Binder design against 4-oxalocrotonate tautomerase

The target is a bacterial 4-oxalocrotonate tautomerase protein.

Target sequence: MPFVRISLRKGKSQEYLAALADNVQRALVETFDVPENDRFQAIHQHDENELIFDRSYLAGPRSDDFVYISVTIGRPRTGEMKAALYRRVAELLTQSPGLRPQDLMIVVSTSAPEDWSFGNGIAQMTDPDWRLQIAGGRQ

Starting minibinder: SEERRREREEEAEAFARRWLKQFFNNLLKRLKREGDPDVQKDELSDENLDVMIDLFFMFYDYNPESLDEEDLEEIVEEHPDYLKDLVRMYAR

Modelled complex:
């Protein structure tokens, strides 16, 4: 069930944005064993003054094409799996849509079952009555 | 072929679900012996066991079609607190 947030500056085509989203998802399926149908993504396109980043922090030089990717996961992955994800995203995005690896920054955050409400203001993972609250007795 | 592969996947999932139902029933018995205050029932309904298994597989991205017994033994050791919480939630 990972949730992906992709942050970049405005000005890219729909095809470019689709390539980012599709290839990040592909990398998650391949390296994190994410089920193919589990896809939650938000693409945040920013004006210049709304995405601020260091041009050389531990990598770079970063250009105006900088892309920040945040991935929230449930099952903890090992450092080796995370390293594989970072390599695979860089490979896929370099091929399509042509993002330079220097412009790619990724963070993975692990969450607990209680950290989620999937809807209706209900903590489905920790509330035993969650099905009764959403369906009026339906399942 | 395709039919045989589908049958093996269905059998693997059915095995994984039966294995986990037995695991949860054993965990219920253990928590009752330990005097866990949140465990009031003596058994878990099959419907509740299915919901507990679904929540576990969905949140942690486990594919039951691809899990053998060794995998199941490993993954239950990785999430001991949540598996206990599932029993507490549904055996209250």

All structures and binding effects here are computed, not measured in a laboratory.

Flag on Glu47Tyr: a large predicted affinity loss. The binder's Glu47 forms a salt bridge with target Arg131, and with tyrosine there the complex cannot be modelled reliably. Removing the negative charge and adding a bulky ring could both contribute.

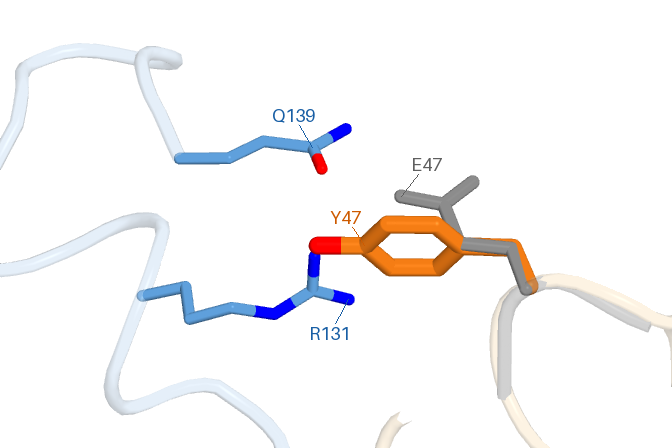
Glu47Tyr overlaid on the earlier pose, with the old side chain gray, the new one orange and target Arg131 and Gln139 blue. These views use one predicted model apiece and draw its polar contacts as dashes; the text counts only contacts that most of the models share.

Under Leu55Asn + Phe59Val + Tyr62Glu + Met89Lys, interaction is predicted to be strongly disfavored, and placement becomes uncertain. In the working design, Leu55 rests on target Met125 and Trp130, and Phe59 nestles among target Met1, Gly74, Ala112, Pro113, Trp116 and Met125. Binder Tyr62 lies against target Arg75, and binder Met89 against target Thr126 to Pro128. Smaller or more polar replacements probably weaken this packing.

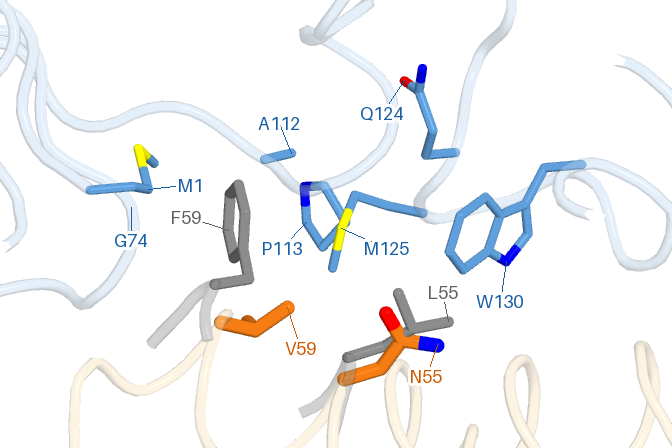
Phe59Val and Leu55Asn overlaid on the earlier pose, near target Pro113, Met125 and Trp130.

For the binder carrying Tyr82Lys, predicted association falls far below the working design's. Tyr82, in the binder's third helix, covers target Pro113 and Met125 and hydrogen-bonds to the latter's backbone. Lysine yields no dependable model, plausibly because a flexible, charged chain replaces the ring poorly on this nonpolar patch.

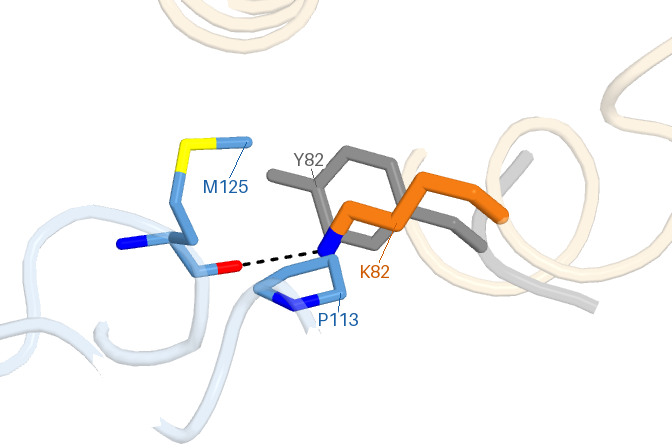
Tyr82Lys beside target Pro113 and Met125.

Flag on Asn63Gln: a predicted affinity gain. Asn63, in a binder loop, has no lasting contact with the target, whereas glutamine hydrogen-bonds to the backbone of target Asp33 and leans on target Pro35. The extra methylene appears to bring the amide within reach. This variant becomes the working design.

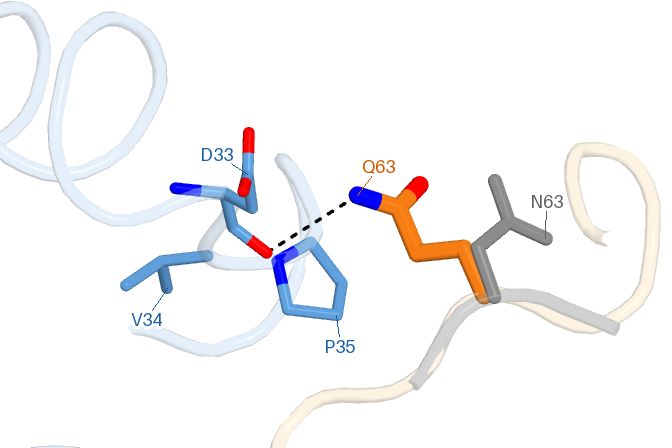
Asn63Gln beside target Asp33, Val34 and Pro35.

With Glu47Asp + Leu55Ile + Tyr90His, modelled interaction is much weaker, and no clear binding mode emerges. Aspartate shortens the reach to target Arg131, and isoleucine reshapes the contact with target Met125 and Trp130. Histidine may not reproduce binder Tyr90's packing on target Pro128 and hydrogen bond to target Trp130. The changes look conservative, and their effects cannot be separated.

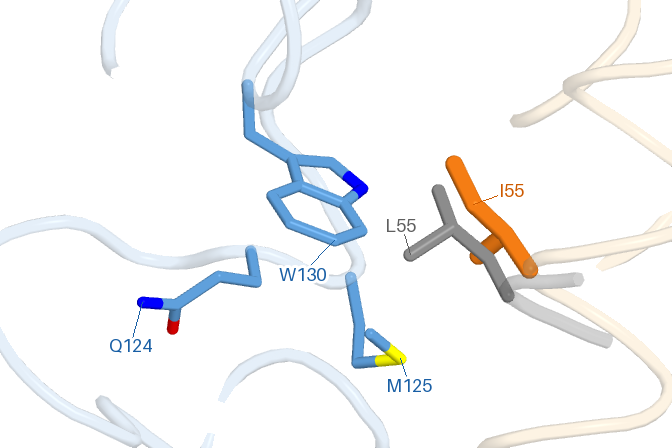
Leu55Ile beside target Gln124, Met125 and Trp130.

For Glu47Gln + Phe59Tyr + Tyr82Val + Tyr90Asn, predicted association is far poorer, with the binder's position unresolved. The variant neutralizes the partner of target Arg131, adds a hydroxyl in the largely nonpolar site around target Pro113 and Trp116, and removes both hydrogen-bonding tyrosines of the binder's third helix. Any of these could hurt.

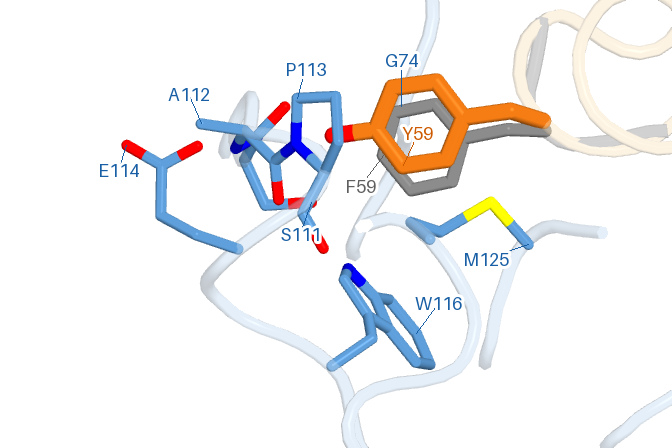
Phe59Tyr overlaid on the earlier pose, near target Pro113, Trp116 and Met125.

Flag on Met58Ala: little or no predicted effect on affinity. Both methionine and alanine only graze target Met1, so the long side chain seems dispensable. The working design keeps Met58.

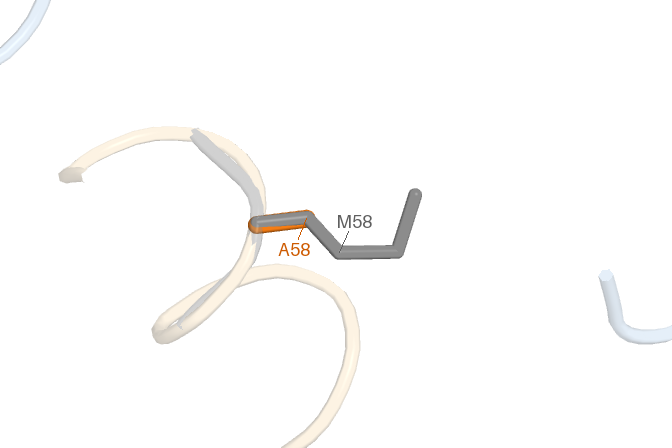
Met58Ala, with no target residue close enough to draw.

Under Val51Phe + Asp61Glu + Tyr82Ile + Tyr90Glu, predicted interaction drops sharply, leaving no trustworthy pose. Binder Val51 sits against target Arg131, where a ring may crowd. Binder Asp61 pairs with target Arg77, hydrogen-bonds to the backbone of target Met1 and lies near the like-charged target Asp38, an arrangement a longer acid could upset. Losing the tyrosines is another possible cause.

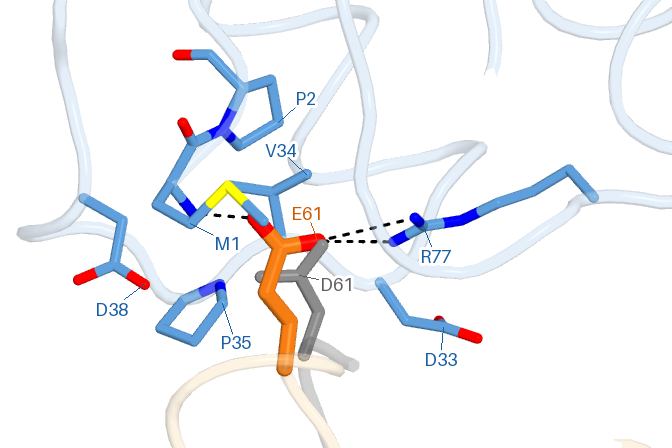
Asp61Glu beside target Met1, Pro35, Asp38 and Arg77.

The binder carrying Leu55Ala + His79Asn + Tyr82Phe + Met89Val is expected to associate far less well, and its docking is uncertain. Binder His79 only brushes target Arg75 and Pro76, so the other changes are likelier causes. Alanine and valine offer less surface to the target's Met125 to Trp130 stretch, and phenylalanine lacks the hydroxyl for bonding to target Met125's backbone.

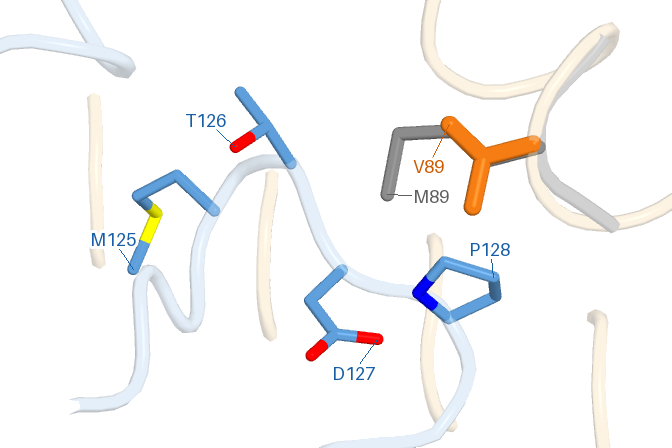
Met89Val overlaid on the earlier pose, near target Met125 to Pro128.

Flag on Val51Leu: a predicted affinity loss. Leucine still touches target Arg131, but the arginine's salt bridge switches from binder Glu47 to binder Asp54. The larger side chain may push it into a less favorable pairing.

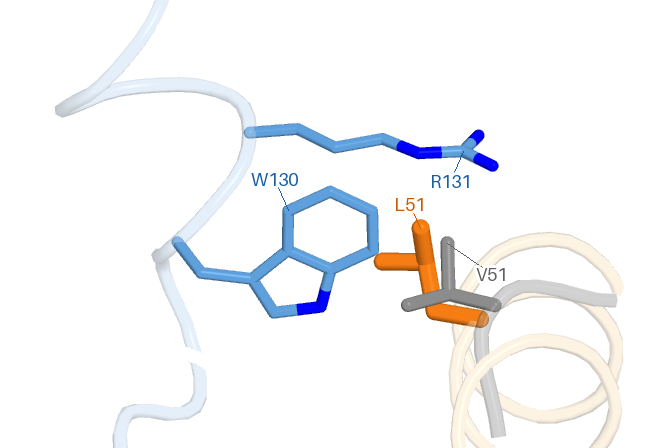
Val51Leu beside target Trp130 and Arg131.

Under Phe59Trp + Tyr60Lys + Tyr62His + Gln63Ile, interaction is predicted to be heavily disfavored, and the pose is unreliable. Tryptophan may overfill the site of binder Phe59. Both replaced tyrosines lie against target Arg75, which could repel the new lysine, and isoleucine cannot make glutamine's side-chain hydrogen bond to target Asp33.

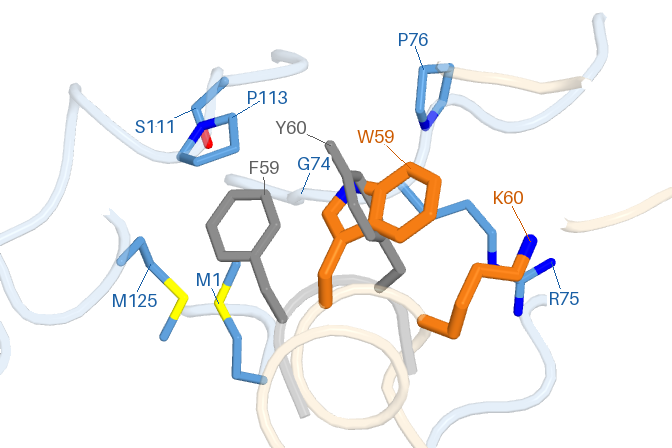
Phe59Trp and Tyr60Lys overlaid on the earlier pose, near target Gly74, Arg75, Pro113 and Met125.

For Glu47Asp + Tyr62Ala + Tyr90Phe, computed association is much worse, with no convincing complex. The acid facing target Arg131 is shortened, the ring against target Arg75 is removed, and the hydroxyl available to target Trp130 is lost. Which matters most is unclear.

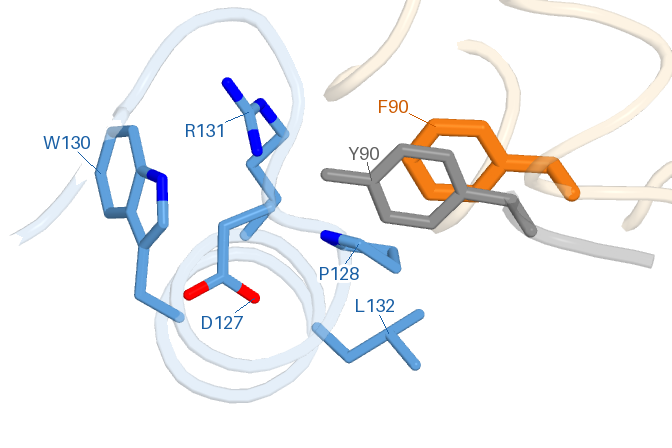
Tyr90Phe beside target Pro128, Trp130 and Arg131.

Flag on Leu55Val + Asp61Trp + Tyr90Phe: a large predicted affinity loss. The binder finds no well-defined position. Tryptophan puts bulk in place of the charge that pairs with target Arg77, while the other changes trim groups that meet target Met125 and Trp130. The cost may be shared.

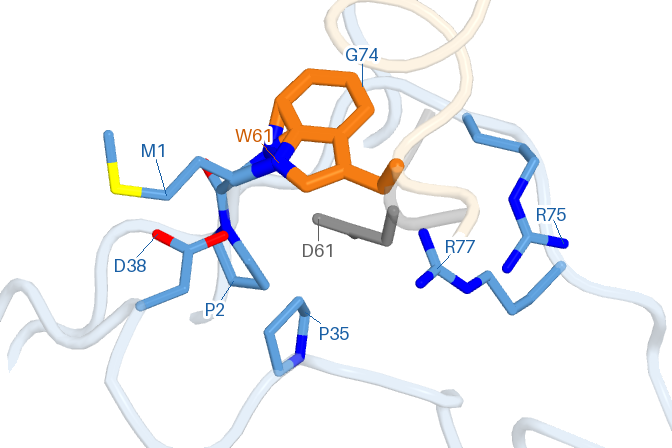
Asp61Trp beside target Met1, Asp38, Arg75 and Arg77.

Under Tyr90Asn alone, interaction is predicted to be disfavored. Asparagine scarcely reaches target Pro128 and loses the hydrogen bond to target Trp130. Binder Glu47 also loses its salt bridge, binder Asp61 its backbone hydrogen bond to target Arg75, and binder Met89 its contact with target Asp127. The tyrosine therefore seems to steady the wider interface.

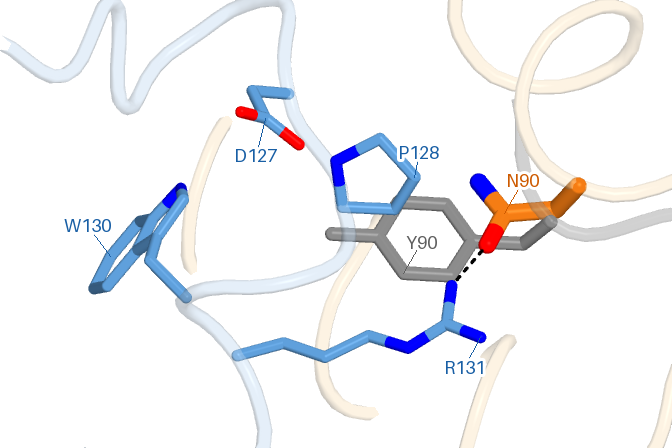
Tyr90Asn beside target Asp127, Pro128 and Trp130.

For the binder carrying Phe56Ile + Met58Ala + Ser66Lys, predicted association improves on the working design's. Binder positions 56 and 66 make no persistent target contact before or after, and Ala58 only skims target Met1 and Asp38, so the contacts do not explain the gain. Met58Ala was neutral alone, which points to the other changes or the combination. All three are carried forward.

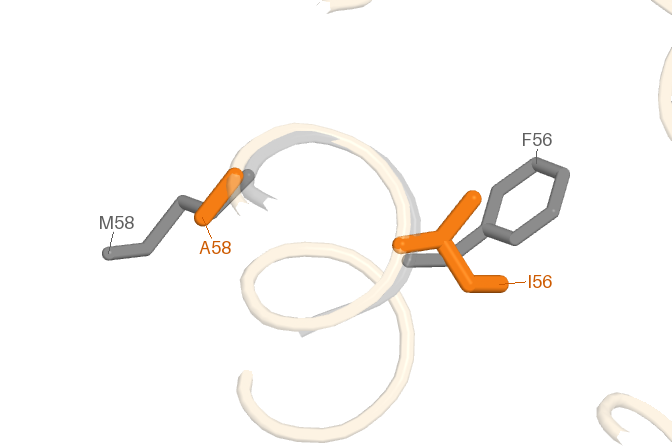
Met58Ala and Phe56Ile, with no target residue close enough to draw.

Flag on Glu10Arg + Glu65Gln + Ile75Leu + Pro80Glu: a predicted affinity gain. None of these binder positions holds a contact with the target, old or new. However, binder Lys66 now forms a salt bridge with target Asp33. Binder Asp61 gains one with target Arg75, gives up its hydrogen bond to target Met1 and no longer sits close to target Asp38. The benefit may come indirectly from this better charge pairing, though no single change can be credited. All four are kept.

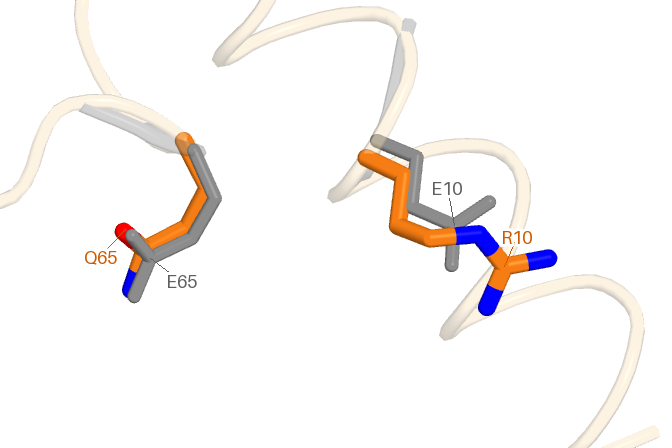
Glu10Arg and Glu65Gln, with no target residue close enough to draw.

This last variant is the best overall, with a confidently modelled interface and predicted binding far better than the starting design's.

Final sequence: SEERRREREREAEAFARRWLKQFFNNLLKRLKREGDPDVQKDELSDENLDVMIDLIFAFYDYQPQKLDEEDLEELVEEHEDYLKDLVRMYAR

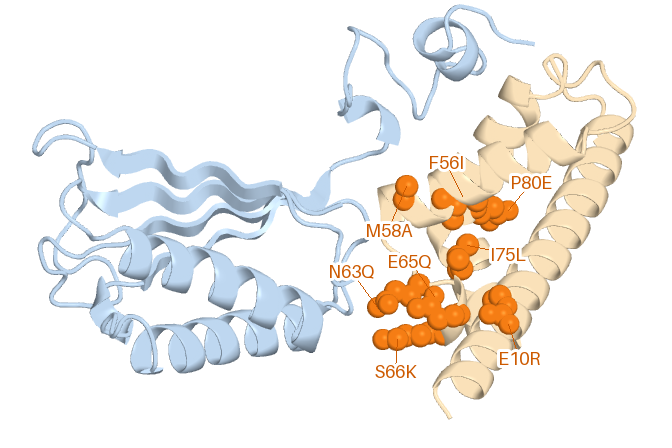
The final complex, with the target pale blue, the binder pale orange and side chains that differ from the start as orange spheres.

The predictions favor a binder that covers the target's nonpolar surface around Pro113, Met125, Pro128 and Trp130 with Leu55, Phe59, Tyr82, Met89 and Tyr90, the tyrosines also supplying hydrogen bonds. At target Arg131, they favor an acid at binder position 47 and a compact valine at 51. Single changes support the choices at 47, 51, 82 and 90, while the evidence for 55, 59 and 89 comes from contacts and combined changes.

In and beside the binder's loop, the favored model places Tyr60 and Tyr62 against target Arg75, with Asp61 pairing with target Arg75 and Arg77. Binder Gln63 supplies an amide long enough to reach target Asp33, and binder Lys66 a complementary charge. The predictions argue against enlarging Val51, replacing the contacting tyrosines or altering several established contacts at once, and they leave more room for change at the interface's rim and beyond.